# Designing a minibinder for Sjogren's syndrome/scleroderma autoantigen 1

The target was Sjogren's syndrome/scleroderma autoantigen 1 (autoantigen p27), from Archaea.

Target sequence: MAKPESREIAIKKMAEALFKGAKLLSETCPKCGSPLMEIEGKKICYVCMEEEKPIETERPSLDEVEADLLRFIRDSTSMLRNMRDTRKAIEVLRCILVAVAALKAIKSLKKLESIEESGN

Starting binder: MSSEEEEDEEDLKTIMHLISVLFDALIELKKEGIISKEQFKAFMEILIRVAGRFNPELVEFLKEKFEEALD

Computed backbone of the complex, before any changes:
Amino acid sequence: MAKPESREIAIKKMAEALFKGAKLLSETCPKCGSPLMEIEGKKICYVCMEEEKPIETERPSLDEVEADLLRFIRDSTSMLRNMRDTRKAIEVLRCILVAVAALKAIKSLKKLESIEESGN
Amino acid sequence: MSSEEEEDEEDLKTIMHLISVLFDALIELKKEGIISKEQFKAFMEILIRVAGRFNPELVEFLKEKFEEALD
Repeated sequence: MAKPESREIAIKKMAEALFKGAKLLSETCPKCGSPLMEIEGKKICYVCMEEEKPIETERPSLDEVEADLLRFIRDSTSMLRNMRDTRKAIEVLRCILVAVAALKAIKSLKKLESIEESGN
Repeated sequence: MSSEEEEDEEDLKTIMHLISVLFDALIELKKEGIISKEQFKAFMEILIRVAGRFNPELVEFLKEKFEEALD
């Protein structure tokens, strides 16, 4: 049975893939029993893909995630500078807010890691 | 049409709400050291410019808060 964290991540990636035009197949993965996805003629099991990642990939470095989020925020904010479509601006602002919330969460995780190390 | 006018007003309220929340969040990120002073300044200048396109009356308030946060 897949770990809850990996399964949750895989489900989110499958939902994103569906929005990009991937197809959900009736065929299931022989290894884990999860539904297979088809993208451009390739069959992919997102659950197995997440489970096969090393511990570092399954739990990416907080510093790496932080850098990616900062890059995303910078690029998205620059898009707002020239954006005149109100509804598109709302979408971009919502994405920036989610990224900002993730940065706050990273700060909290780093505090918890520091406390646990010193609290023994 | 009046339904189109209601959507435009709702969209404007939504944008200003999101800008306000993001403004406060960026101040918090800067205070916590998660973003640098240079990054904070860049984000806020763009955000104030965007706010000015939708509600010019808030621009002076946002600029005042921005300057206070640069301390």

All structures were computer models, and all effects on binding were predicted from them rather than measured.

## 1. E7L + E32L

E7L + E32L lowered predicted affinity, and the starting design stayed. At the near end of the binder's first helix, L7 lost glutamate's salt bridge to target R87. At the far end, L32 kept a backbone hydrogen bond to target K107 and added packing against it. Removing acidic groups beside basic target residues may have cost more than the packing returned.

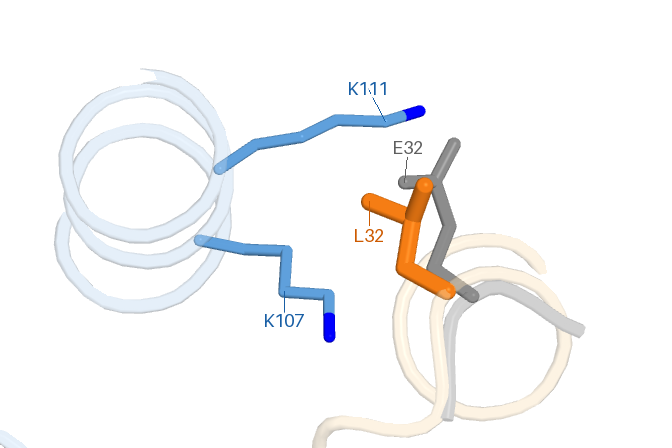
E32L near target K107 and K111, with the old side chain gray, the new one orange and target residues blue. Dashes in these pictures mark polar contacts in a single prediction; a bond that most other predictions lack is treated as absent in the text.

## 2. I15L + I46T

I15L + I46T was expected to help and became the best design so far. In the first helix, L15 kept isoleucine's contacts with target T86 and I90 and also reached A89 and L93, suggesting that leucine's shape suited this largely nonpolar patch. In the second helix, T46 still lay against target T77 and R81, but could now hydrogen-bond to R81. Either swap could have supplied the gain.

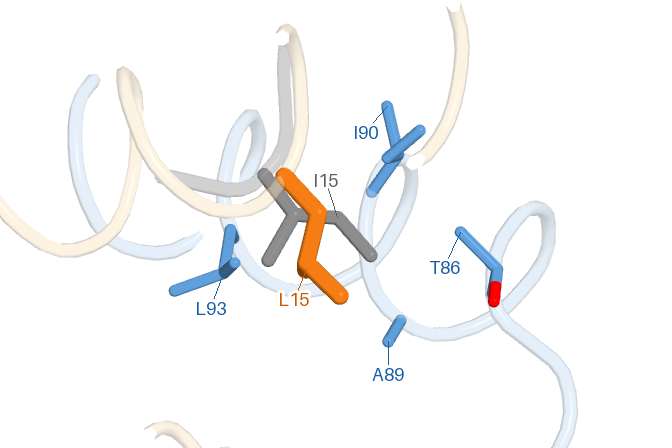
I15L beside target T86, A89, I90 and L93.

## 3. L15K + L18A + I19W + E32I

Predicted affinity fell sharply with L15K + L18A + I19W + E32I, and the variant was dropped. No reliable binding arrangement emerged, so only the old contacts offered clues. Binder L15, L18 and I19 had all met target L93, and E32 had bonded to target K107. Putting a charge into the nonpolar cluster while reshaping its neighbors plausibly disrupted it.

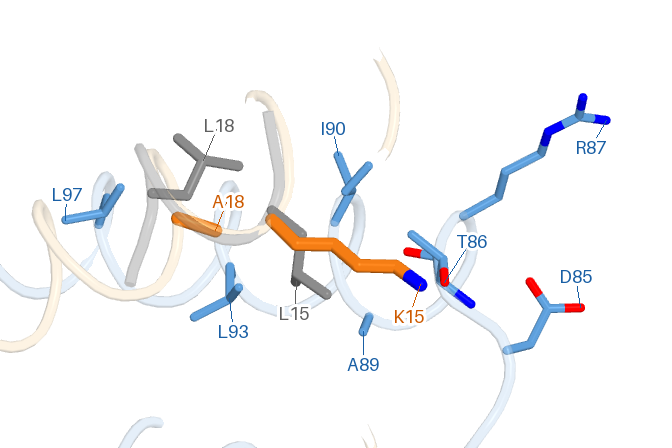
L15K and L18A near target A89, I90, L93 and L97, with the variant overlaid on the earlier design's pose.

## 4. T14Y + L15F + L22W + R53L

T14Y + L15F + L22W + R53L was expected to hurt badly and was discarded. The model could not place the binder with confidence. Aromatic rings had replaced smaller side chains facing the target surface from T86 to L97, risking crowding. In the second helix, leucine could not reproduce the hydrogen bonds from binder R53 to the backbone of target L80, R81 and M83.

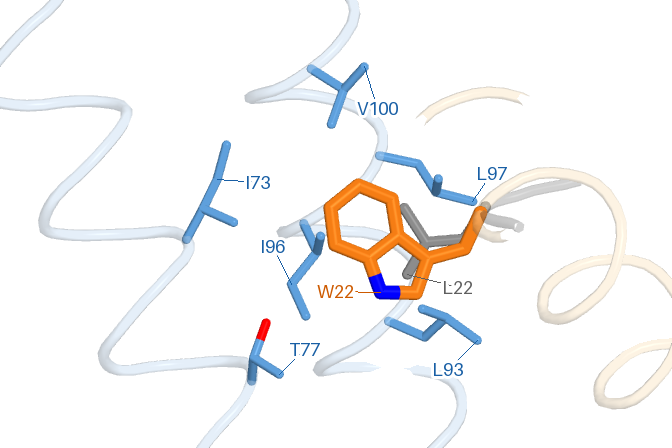
L22W among target I73, L93, I96, L97 and V100.

## 5. L22R + L29K + E32T + I35M

With L22R + L29K + E32T + I35M, predicted affinity was far lower, and nothing was kept. The binder's position was again uncertain. Its L22 had rested on target I96 and L97, and its L29 on V100 and K104, so the new positive charges probably faced nonpolar or like-charged partners. The other swaps altered a contact with target K107 and a loop residue that had only grazed target L70.

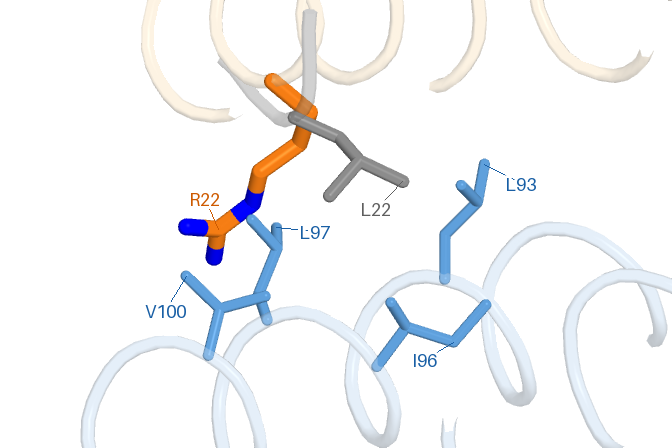
L22R near target L93, I96, L97 and V100, with the variant superimposed on the earlier design's pose.

## 6. A25I + F54L

A25I + F54L brought a large drop in predicted affinity and was set aside. In the first helix, I25 pressed on target V100, which alanine had scarcely reached. In the second, L54 lost the ring's contact with target R84 and only brushed T86. Binder F43 also traded target R74 for I96. The lost ring or a shifted fit might have been responsible, but the contacts did not settle it.

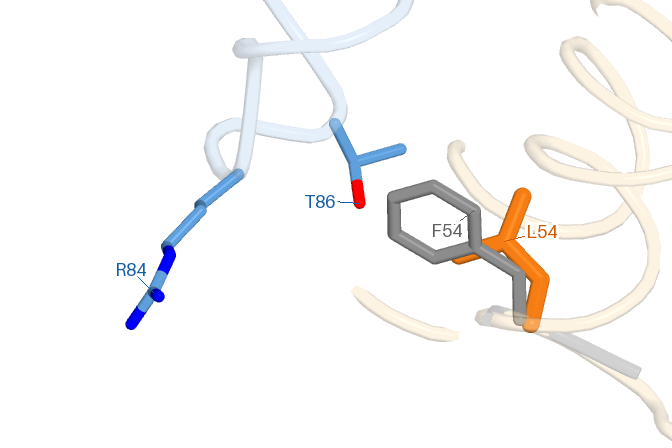
F54L near target R84 and T86.

## 7. I19V + R53P

I19V + R53P was expected to hurt severely and was not retained. The shorter V19 nearly lost touch with target L93. P53 made no lasting contact, whereas arginine had bonded to the target backbone where a helix turned into a loop. Backbone carbonyls at a helix end are good partners for arginine; proline offers them no donor and can also distort its own helix.

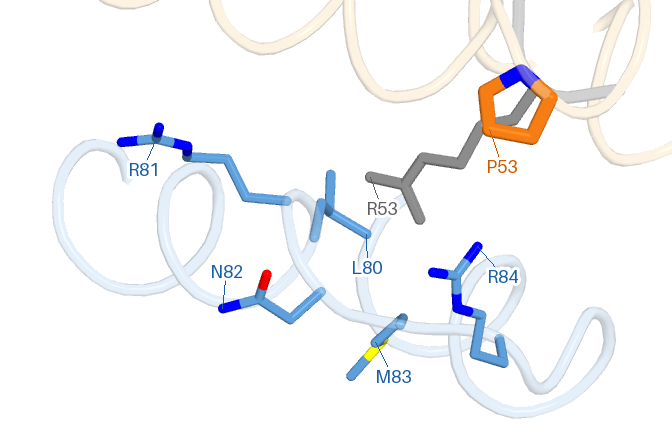
R53P opposite the target stretch from L80 to R84.

## 8. L29K + I34M

Predicted affinity was much lower for L29K + I34M, leaving variant 2 the best design so far. Binder K29 still lay against target V100 and K104, while M34, in the binder's loop, exchanged target L103 for K104 and kept K107. The partners changed little, so their chemistry may have mattered more: lysine brought a positive charge beside a valine and another lysine.

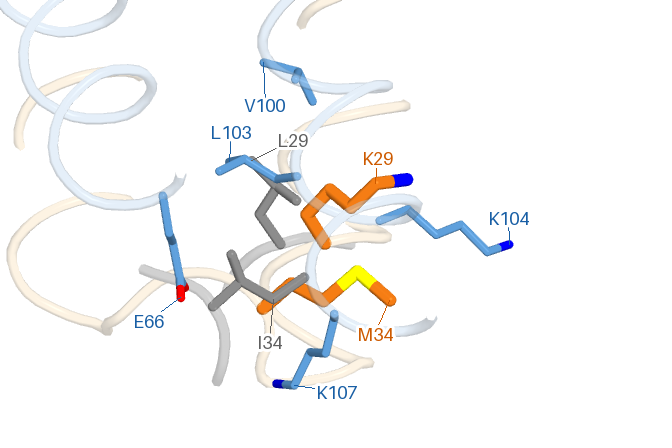
I34M and L29K near target V100, L103, K104 and K107.

## 9. L15T + L29N + I34L + R53Y

L15T + L29N + I34L + R53Y was expected to hurt greatly and was dropped. It yielded no dependable model of the complex. Polar residues had replaced the leucines covering target I90 and V100, the loop residue against target L103 had changed shape, and the backbone-binding arginine was gone. The damage could have come from several places.

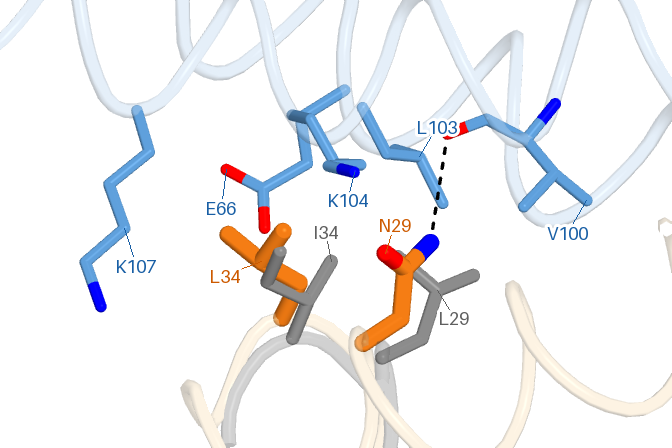
I34L and L29N beside target V100, L103, K104 and K107.

## 10. T14V + L18Y + L29M + L47K

T14V + L18Y + L29M + L47K also had far lower predicted affinity and was discarded, with the binding mode unresolved. Binder L18 had sat among target I90, L93, R94 and L97, where tyrosine may have been too large. K47 introduced a charge near target L93. The milder swaps, facing target I90 and V100, could not be judged separately.

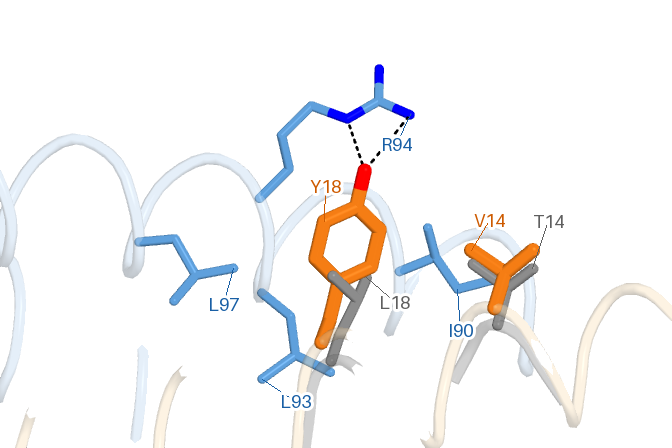
L18Y and T14V near target I90, L93, R94 and L97.

## 11. L29N + L47W + V50Q + F54P

A steep fall in predicted affinity followed L29N + L47W + V50Q + F54P, so none was adopted. No convincing pose was found. Amides had replaced the nonpolar side chains against target V100 and L80, probably a poor match. The binder's second helix also received a bulky tryptophan near target L93 and a proline in place of the ring against target R84.

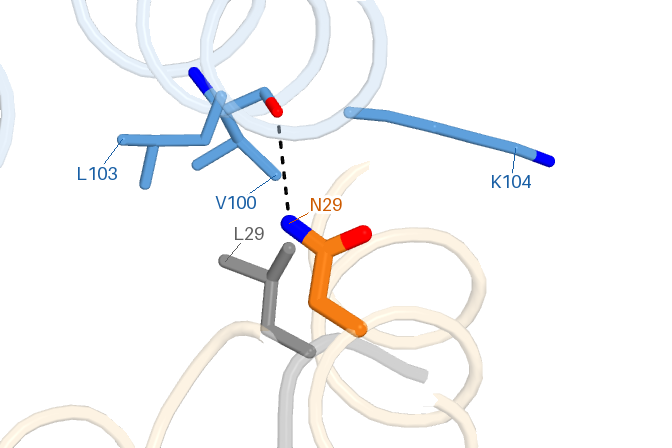
L29N beside target V100, L103 and K104.

## 12. D11N + V21I + E32V + R53M

D11N + V21I + E32V + R53M was expected to hurt substantially and was not kept. Binder N11 lost the salt bridge to target R87, V32 disengaged from target K107, and I21 stayed on target L97. M53 packed against target R81 and R84 without arginine's backbone hydrogen bonds. Nonpolar contact apparently could not make up for the combined polar losses.

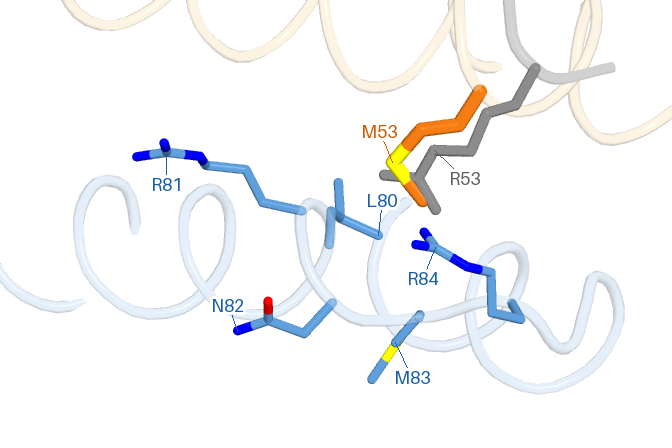
R53M near target L80, R81, M83 and R84.

## 13. L15F + R53L

For L15F + R53L, predicted affinity was far below that of variant 2, which remained the best design so far. Binder F15 touched target A89 and L93 but no longer T86 or I90. L53 leaned on target R81 with no hydrogen bonds. Both sites lost interactions, although the recurrence of large drops without R53 suggested that the arginine mattered.

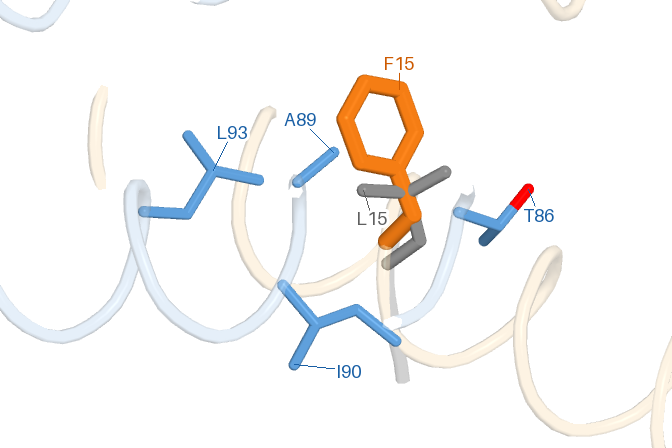
L15F among target T86, A89, I90 and L93.

## 14. D11E + T14E + F43L + R49Q

D11E + T14E + F43L + R49Q raised predicted affinity, and all four swaps were carried forward. In the first helix, the longer E11 preserved the salt bridge to target R87, while E14 added one to target R94 and still lay against I90. In the second, Q49 hydrogen-bonded to target R81, replacing an arginine that had put like charges close together. L43 kept target I73 and T77 but gave up R74. Better charge matching was a likely explanation, though no swap was tested alone.

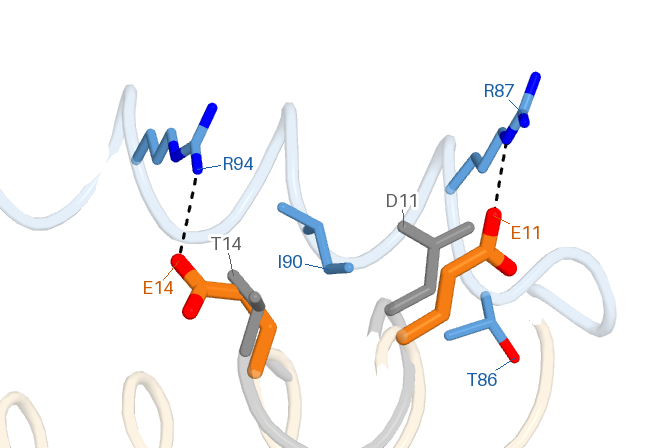
D11E and T14E facing target T86, R87, I90 and R94.

## 15. L18A + L22T + L26F + Q49E

L18A + L22T + L26F + Q49E was expected to help further and became the best design so far. Binder A18 kept target L93 but released I90, and T22 moved from target I96 and L97 to L93. One helical turn along, F26 reached target I73, I96 and V100, where leucine had made no stable contact. E49 turned the hydrogen bond with target R81 into a salt bridge.

The smaller side chains may have let the helix settle around the new ring, since binder A25 and L29 also gained target V100 and L103, respectively. L18A had appeared in variant 3 as well, showing why one combination could not decide the worth of a swap.

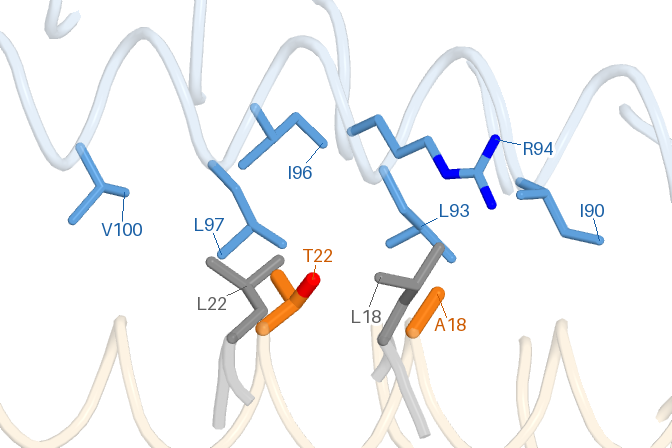
L22T and L18A near target I90, L93, I96 and L97.

## 16. L15F + E32I + I34M + F54Y

L15F + E32I + I34M + F54Y left predicted affinity about the same, and variant 15 stayed. Binder F15 added target L93, M34 exchanged target K104 for E66, and Y54 settled on target T86. I32 lost the salt bridge that glutamate had by now formed with target K107, but kept the backbone hydrogen bond. Gains and losses may have canceled. Tolerance of L15F and I34M here cast more suspicion on R53L and L29K in variants 13 and 8, although the surrounding sequence had changed.

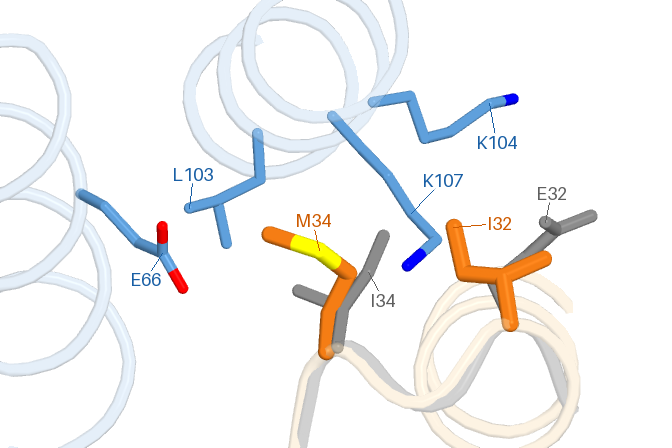
I34M and E32I near target E66, L103, K104 and K107.

## 17. F26V + E32F + T46Y + R53M

F26V + E32F + T46Y + R53M was expected to hurt heavily and was dropped. The complex could not be modeled reliably. Valine was probably too short to span target I73, I96 and V100 as binder F26 had. The other swaps removed the acid paired with target K107 and replaced two residues that had hydrogen-bonded to target R81.

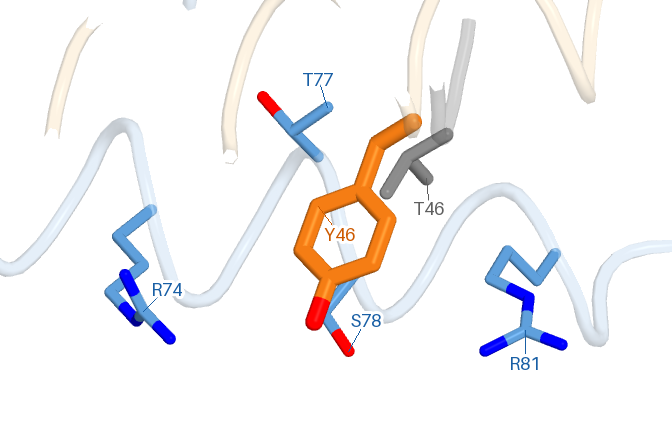
T46Y beside target R74, T77, S78 and R81.

## 18. L29W + L43Y

Predicted affinity dropped steeply with L29W + L43Y, and neither swap was kept. Binder W29 held target V100 but traded L103 for I73, while Y43 traded target I73 for R74. Other contacts disappeared too: binder F26 with target V100, the salt bridge from binder E28 to target K104, and the backbone bond from binder E32 to target K107. The larger rings seemed to have displaced the end of the first helix.

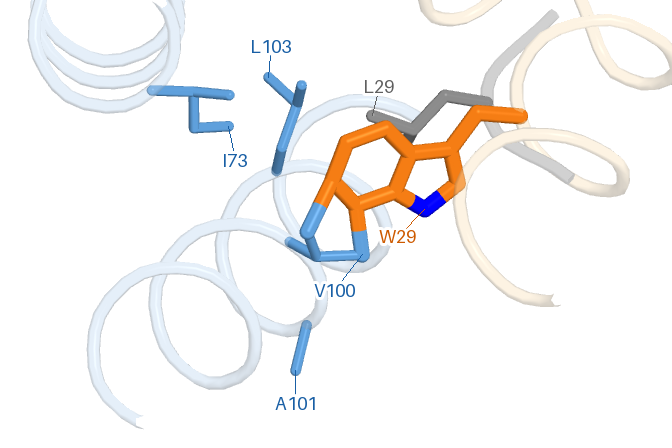
L29W among target I73, V100, A101 and L103.

## 19. E11K + F26Y + T46I + L47M

E11K + F26Y + T46I + L47M made little difference to predicted affinity and was not adopted. Binder K11 lost the salt bridge to target R87, and I46 lost the hydrogen bond to target R81. Meanwhile, Y26 kept the ring's packing and added a hydrogen bond to target T77, and M47 packed against target T77 and L93. These gains may have offset the losses, or the lost bonds may have contributed little.

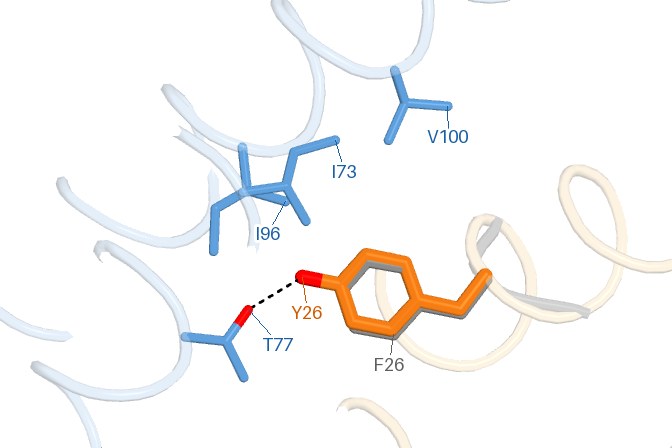
F26Y beside target I73, T77, I96 and V100.

## The final design

Variant 15 was the best overall, with a confidently modeled interface and far higher predicted affinity than the start. It carried D11E + T14E + L15 in place of I15, together with L18A + L22T + L26F in the first helix and F43L + I46T + R49E in the second.

Final binder: MSSEEEEDEEELKELMHAISVTFDAFIELKKEGIISKEQFKALMETLIEVAGRFNPELVEFLKEKFEEALD

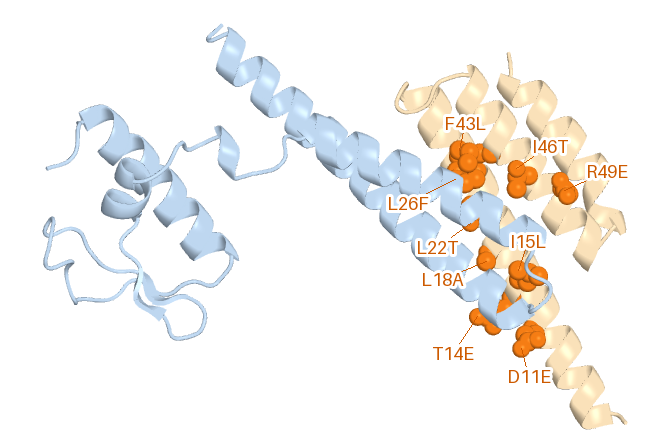
The final complex, with the target pale blue, the binder pale orange and side chains that differ from the start as orange spheres.

## What the target wants from a binder

The predictions favored a nonpolar core bordered by acidic residues, though swaps always came in groups and individual roles remained inferences.

In the core, they favored leucine or phenylalanine at binder position 15 against target A89 and I90, and small residues at 18 and 22 against target L93, paired with phenylalanine or tyrosine at 26 against target I73, I96 and V100. Leucine at 29 covered target V100 and L103, and every variant replacing it had much lower predicted affinity. Binder V21, I34, L43 and V50 extended the packing to target L97, L103, I73 and L80, respectively.

At the border, the favored design paired binder glutamates 11, 14, 28, 32 and 49 with target R87, R94, K104, K107 and R81, respectively. Those at 11 and 32, like the hydrogen-bonding T46, could be replaced in some combinations. The favored positive residue was binder R53, which bonded to the target backbone at R81; every variant lacking it was expected to hurt badly.

The predictions argued against charges in the core, a positive residue at binder position 49, prolines in the second helix, and bulky rings at 18, 22 and 29.